# Reshaping a nanobody against a ribonuclease P protein

The target is the ribonuclease P protein component of a Deltaproteobacteria bacterium: MPVAVRPRQGLPASCRLRNSREYAQAWRQGQRCNTANFIVIALTGSATGARLGITVSRKVGNAVCRNRLKRWIREFFRVHRVAINSGVDLSIVARPGAAGLVHGQLEQELHEALRRLKVYGDA

The starting nanobody, numbered sequentially along its chain, is: QVQLVESGGGSVQAGGSLRLSCAASGNTSSIFRMGWFRQGPGKEREGVASIITVLDETYYTDSVKGRFTISQDNAKNTIYLQMNSLKPEDTAMYFCAGASGFRGDDIRPSDVDYWGRGTQVTVSS

Predicted structure:
């Protein structure tokens, strides 16, 4: 099995960036990794646990397309959250090209970004 | 810090055009969105247009859609506002704004991290 069982759970509000100030702090102070289809930002030392913020370009498509990408990004975060260092805020910006990704390509691209950002535990 | 310097304001007859520029300097990588606000006499400052610079995505308030165009030159850290078909109600002080944060489609004044000094636009009938 390439990935262990992934129970379907939504992200509680405590696991999300909630307002423009939290997003601004990540953008201003976080480490940024640019990939073909994403900008991934990691800010360490500012939160009590791993949290996620998502922005999807309107150019990706309609609400159905954008909500599908958000769902995939949230699922990626949920599955990998235990491996991410505590106190890390992640902000993920999906570029227009993300519209062409299938789920596995999205997971590979985001996983590589997190490796480059060195936000996995024990690295 | 970030400094924002506007230019291009002035007086024009109704139906005319003006082009505003705003150059950002300093720690410009901290900016995620740039935009224009305006404030008429006795009114509150309101958003006009904004751009998410890394995505080149533009947003407009309804009263200017089709008449105003925001654009950017990332190499110069500069945004522009092309204002066509100007009306007397467009008369206001226009402020350049920069923000590091993410909010829906529009920037509110409370979301702005950096303000310019403003440039006056006056449209006479």
């Amino acid at each position: 099995m390439p990935v262990a069982v992934r129970p379907r759970q939504g992200l509680p509000a405590s696991c999300r960036l909630r307002n423009s100030r939290e997003y601004a702090q990540a953008w201003r102070q976080g480490q940024r990794c640019n990939t073909a289809n994403f900008i991934v930002i990691a800010l360490t030392g500012s939160a009590t646990g791993a949290r996620l913020g998502i922005t999807v370009s309107r150019k990706v498509g309609n609400a159905v397309c954008r909500n599908r990408l958000k769902r995939w990004i949230r699922e990626f975060f949920r599955v990998h959250r235990v491996a991410i260092n505590s106190g890390v805020d992640l902000s993920i910006v999906a570029r227009p090209g993300a519209a062409g990704l299938v789920h596995g390509q999205l997971e590979q691209e985001l996983h590589e970004a997190l490796r480059r950002l060195k936000v996995y535990g024990d690295a | 810090q970030v400094q924002l310097v506007e230019s291009g304001g002035g007086s024009v007859q109704a139906g005319g055009s003006l082009r505003l520029s705003c150059a950002a300097s300093g720690n410009t990588s901290s900016i995620f969105r740039m935009g224009w606000f305006r404030q008429g006499p006795g009114k509150e400052r309101e958003g006009v247009a904004s751009i998410i610079t890394v995505l080149d995505e533009t947003y407009y308030t309804d009263s200017v859609k089709g008449r105003f165009t925001i654009s950017q030159d990332n190499a110069k850290n500069t945004i522009y506002l092309q204002m066509n078909s100007l009306k007397p109600e467009d008369t206001a002080m226009y402020f350049c704004a920069g923000a590091s944060g993410f909010r829906g489609d529009d920037i509110r004044p409370s979301d702005v991290d950096y303000w310019g000094r403003g440039t006056q636009v006056t449209v006479s009938s």

Nothing here is measured; every structure and outcome is a prediction.

## CDR1, CDR2 and CDR3

The first design is F32->G + S100->G + R103->S + S110->D. Binder F32 rests on target W27, S100 contacts target A24 and R28, R103 grazes target N19 and S20, and S110 has no steady partner. The replacements are predicted to reduce affinity greatly, and no reliable complex emerges. Stripping two contacting side chains may be responsible. The starting sequence remains the parent, the best design so far and the basis for the next.

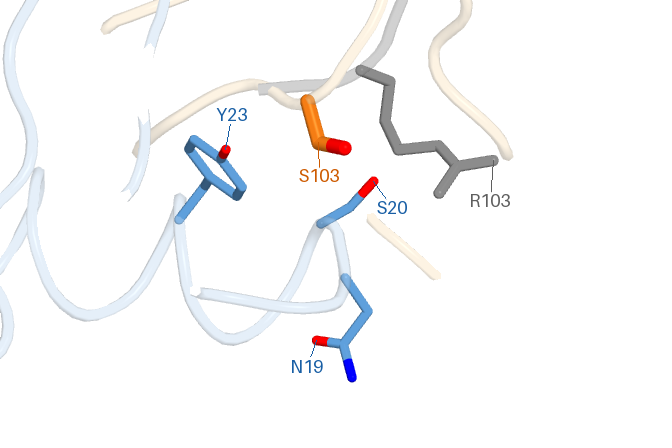
R103->S near target N19, S20 and Y23, with the old side chain gray, the new one orange and target residues blue. Throughout, dashed lines are the polar contacts of just the one model drawn; the text goes by what most predictions agree on, which may be fewer bonds.

Next comes S30->W + L55->D + G101->F + F102->L. The S30 backbone hydrogen-bonds to target W27, L55 lies against target S57 and V93, G101 skims target S20, Y23 and A24, and F102 meets target T55. Next to the parent, this variant is predicted to bind far worse. Its placement is uncertain, but a charge beside hydrophobic target V93 could be costly.

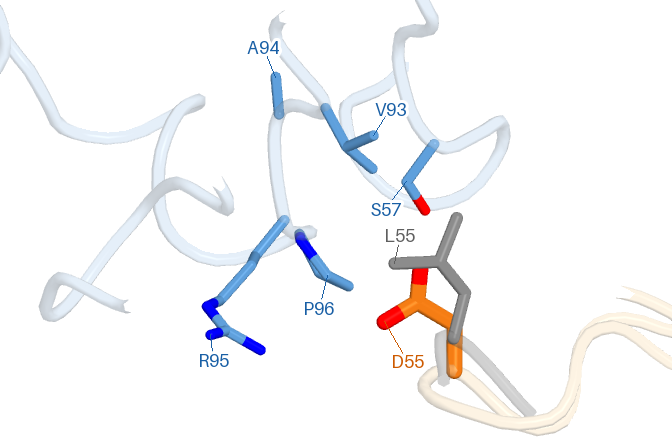
L55->D, overlaid on the parent's pose, near target S57 and V93.

S29->G + L55->I alters that leucine and a serine whose backbone bonds to target W27 and R32. The target is expected to find this a much looser partner. No dependable contacts explain why, though glycine could loosen CDR1, and isoleucine branches differently from leucine.

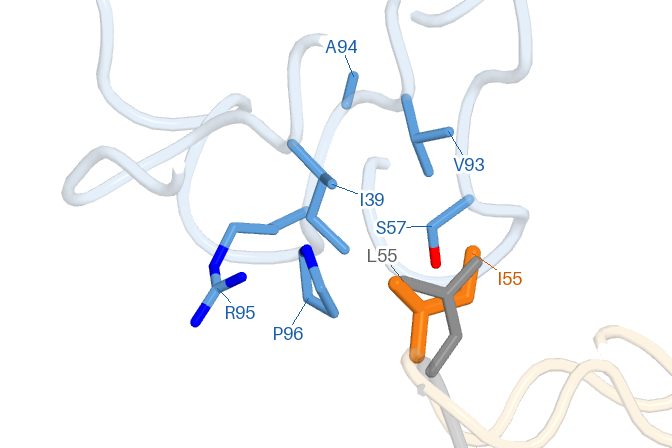
L55->I near target I39, S57 and V93.

In I31->M + F32->H + E57->D + Y114->G, the first two positions contact target W27, E57 hydrogen-bonds to target S57 and the backbone of target R58, and Y114 brushes target R28. The change seems to hurt predicted binding badly, leaving no settled arrangement. Aspartate's shorter reach is one possible cause.

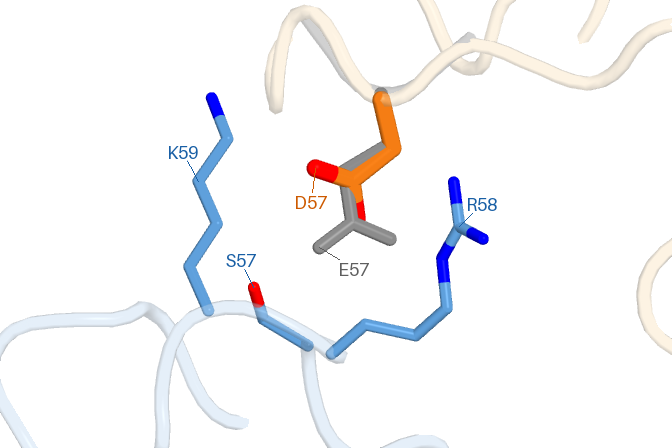
E57->D, overlaid on the parent's pose, near target S57, R58 and K59.

## The target helix and binder position 55

G101->Y + D105->G replaces the glycine skimming the target's S20–A24 stretch of helix and an aspartate grazing target R58. I'd call it a heavy loser for predicted binding. Without a trustworthy structure, neither replacement can be blamed.

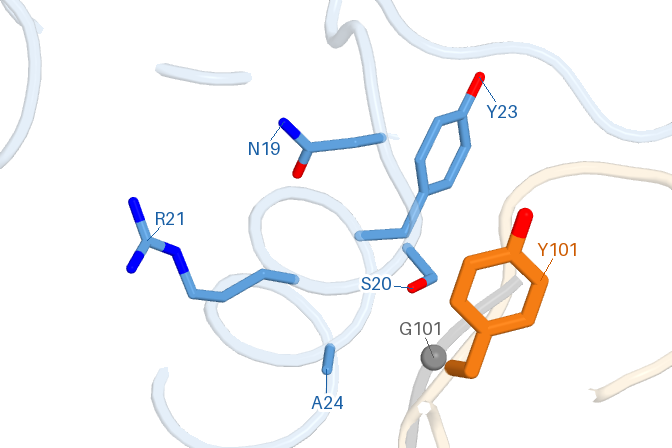
G101->Y, overlaid on the parent's pose, near target S20, Y23 and A24.

L55->E + S100->F changes the leucine beside target V93 and the serine that hydrogen-bonds to target R28. The pair sharply reduces computed affinity. The geometry is unresolved, but glutamate may bury a charge, and phenylalanine may crowd the helix.

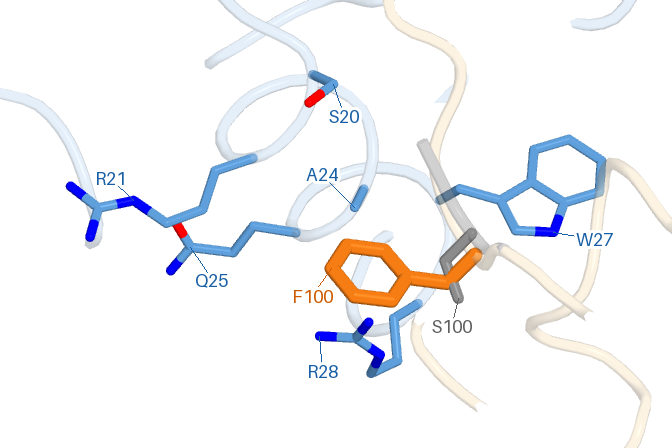
S100->F, overlaid on the parent's pose, near target A24, W27 and R28.

Now G101->Y is tried alone, where glycine makes only glancing contact with the helix. This variant is predicted to bind about as well as the parent, which stays. The ring covers target S20, Y23 and A24 and hydrogen-bonds to target T55, but binder D113 loses its salt bridge to target R28. Gain and loss may cancel.

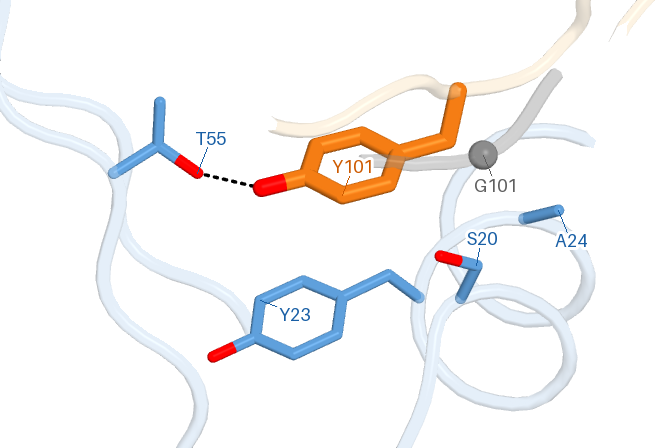
G101->Y with target S20, Y23, A24 and T55.

L55->E + D113->E alters the leucine against target S57 and V93 and the aspartate paired with target R28. With these engineered in, the modelled partnership is far looser, with no clear binding mode. D113->E preserves charge, so suspicion falls on position 55, although this design cannot separate them.

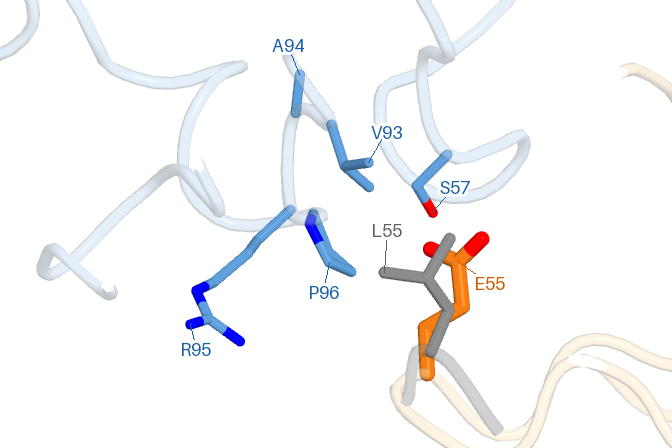
L55->E, overlaid on the parent's pose, near target S57, V93 and R95.

## Around target R58 and Y23

T58->D changes a CDR2 residue whose backbone hydrogen-bonds to target R58. The change seems to help predicted binding, and this design becomes the parent. The same bond persists, so contacts alone do not explain the gain. A negative charge may simply suit the neighborhood of the positive arginine.

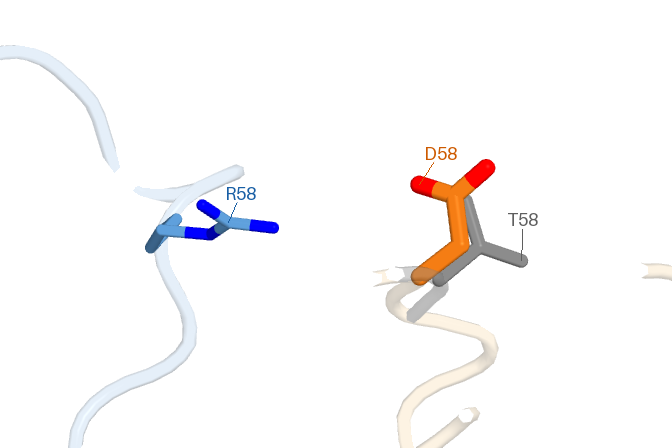
T58->D beside target R58.

G101->Y + D105->Q revisits the light contacts with the helix and target R58. I'd call the pair a big loser for computed binding, and its position on the target is uncertain. Since tyrosine alone is neutral in the starting sequence, losing D105 may matter in this version of the loop.

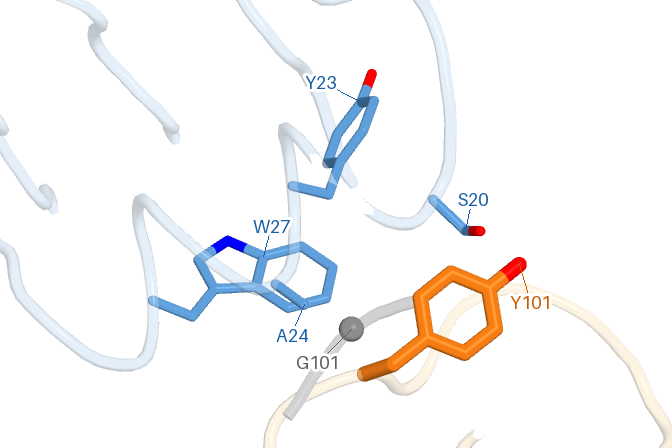
G101->Y near target S20, Y23, A24 and W27.

G101->Y + F102->G changes the glycine by the helix and a phenylalanine that now only brushes target Y23. The replacements enhance predicted affinity, and both are carried forward. Y101 lies across target S20, Y23 and A24, G102 has no steady contact, and R103 leaves target N19. Removing the neighboring ring may give the loop freedom to seat the tyrosine.

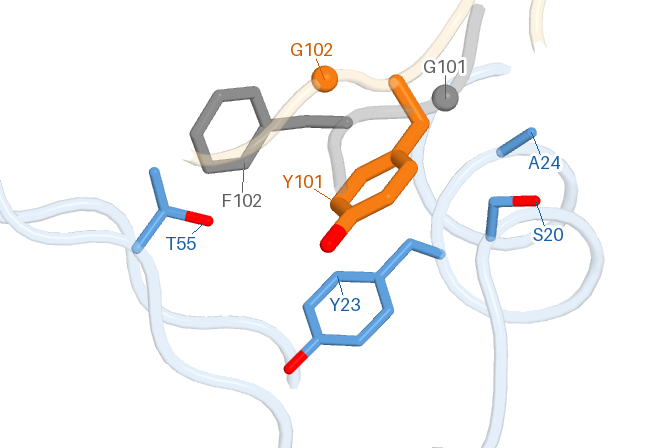
G101->Y + F102->G with target S20, Y23, A24 and T55.

D58->T + Y101->F + G102->F + R103->L involves the backbone bond to target R58, the ring on the helix, the contact-free glycine and an arginine now resting on target Y23. Compared with the parent, the variant is predicted to bind far worse. It yields no credible complex, perhaps because it undoes parts of both earlier gains.

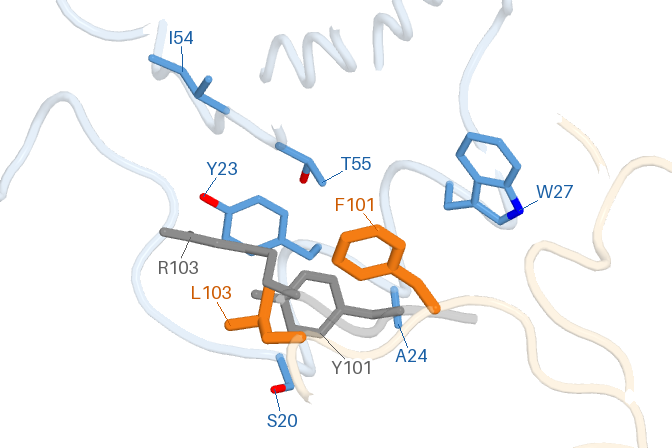
Y101->F + R103->L near target S20, Y23, A24 and T55.

## CDR2 and the strand at target V93

In L55->R + S100->M, the outgoing leucine touches target S57, V93 and R95, and the serine touches target A24 and R28. The target is expected to find this binder a much looser partner. No placement is reliable, but both positions may demand a close fit that these longer side chains miss.

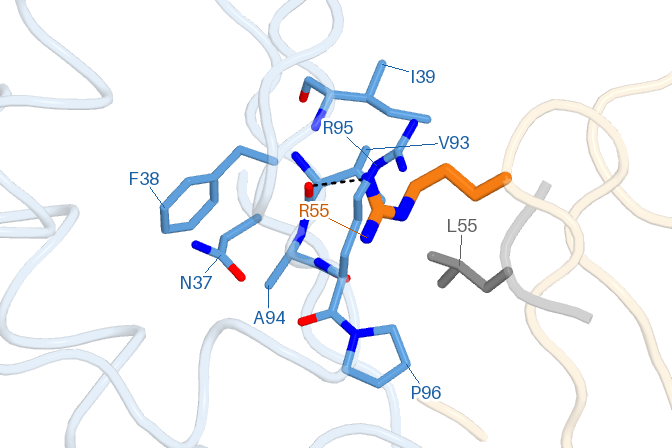
L55->R near target I39, V93 and R95.

L55->Y + Y101->M + D105->T + D111->H alters the contacts with target V93 and the helix, along with D105's current salt bridge to target R58 and D111's hydrogen bond to target S20. The change seems to hurt modelled binding severely. With the complex undefined and so many contacts disturbed, no single cause stands out.

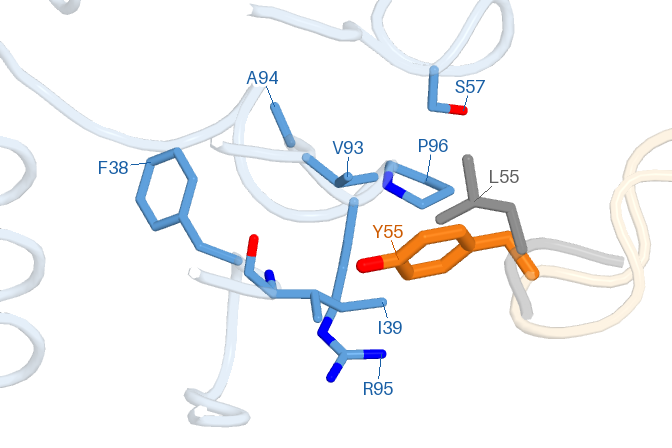
L55->Y, overlaid on the parent's pose, near target I39, S57 and V93.

S30->D + F32->Y + L55->I + E57->D changes two partners of target W27, the leucine by target V93, and a glutamate now salt-bridged to target R58. I'd call it a major loser for predicted binding. D30 and Y32 still hold target W27, but I55 makes only faint contact, and D57 trades target R58 for K59. Binder I31, D58 and D111 lose hydrogen bonds. New contacts from D30 to target R28 and from R103 to the backbone of target I54 apparently cannot compensate. Even conservative replacements may unsettle a precise fit.

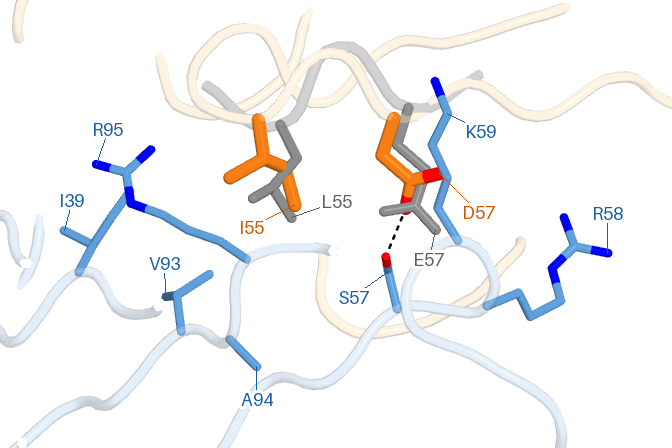
L55->I + E57->D with target S57, R58, K59 and V93.

## CDR3 near target T55

In D56->S + R103->V + D105->Q + D106->Y, the D56 backbone bonds to target K59, R103 leans on target Y23, D105 pairs with target R58, and D106 has no steady contact. The set enhances predicted affinity and becomes the parent. S56 keeps the backbone bond, V103 grazes target T55, and Q105 and Y106 make no lasting contact. Both salt bridges to target R58, from binder positions 57 and 105, disappear. The contacts do not explain the gain, but D105 is evidently dispensable here.

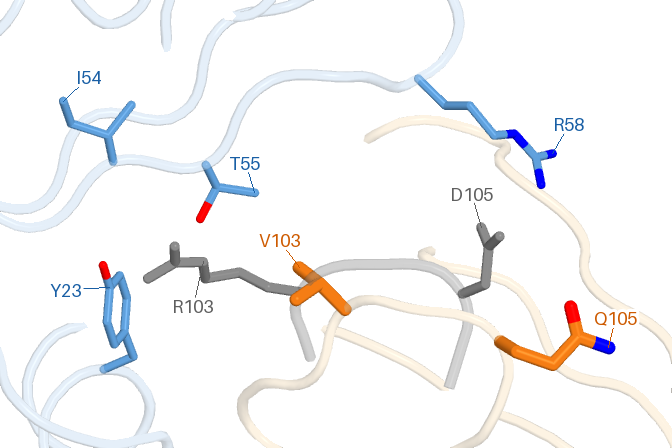
R103->V + D105->Q near target Y23, I54, T55 and R58.

S30->A + Y101->W replaces a serine whose backbone bonds to target W27 and the tyrosine on the helix, now also bonded to target T55. The variant is predicted to bind about as well as the parent and is not kept. W101 spreads across target S20, Y23, A24, W27 and T55, while position 30 and D111 lose hydrogen bonds and D113 its salt bridge. Broader packing may just offset those losses.

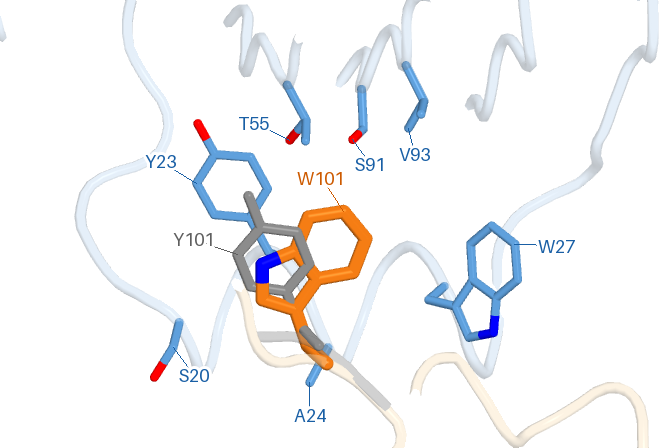
Y101->W with target S20, Y23, A24, W27 and T55.

## The whole interface

The best design carries D56->S + T58->D + G101->Y + F102->G + R103->V + D105->Q + D106->Y. It has a confidently modelled interface and is predicted to bind far better than the starting nanobody.

Its sequence is: QVQLVESGGGSVQAGGSLRLSCAASGNTSSIFRMGWFRQGPGKEREGVASIITVLSEDYYTDSVKGRFTISQDNAKNTIYLQMNSLKPEDTAMYFCAGASYGVGQYIRPSDVDYWGRGTQVTVSS

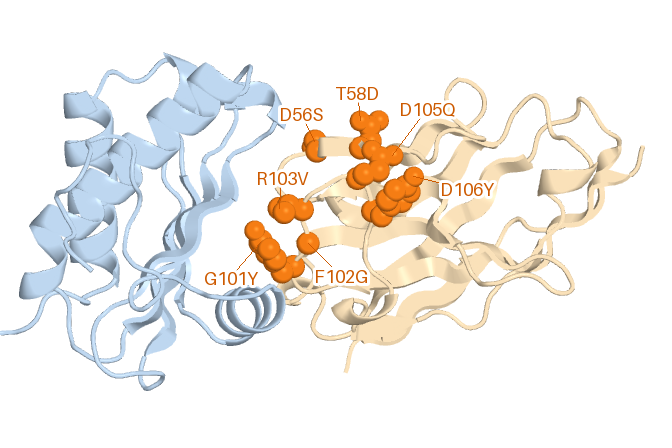
The final complex, with the target pale blue, the binder pale orange and side chains that differ from the start as orange spheres.

The predictions favor a CDR1 that holds target W27 through the backbone of residues 29–31 and the ring of F32. In CDR2, they favor hydrophobic V54 against target W27 and I39, and L55 against target S57 and V93. Binder E57, D58 and Y59 surround target R58, and the acid at binder position 58 is the only gain traced to a single replacement.

In CDR3, they favor small, polar S100 and a large aromatic at 101 against the helix, with glycine at 102. Binder R108 and D111 hydrogen-bond to target S20, and acidic D113 pairs with target R28.

The predictions argue against replacing binder F32, L55, E57 or S100: every design that does so fares far worse, though always with other replacements present. They also give no reward for added bulk that costs existing polar contacts.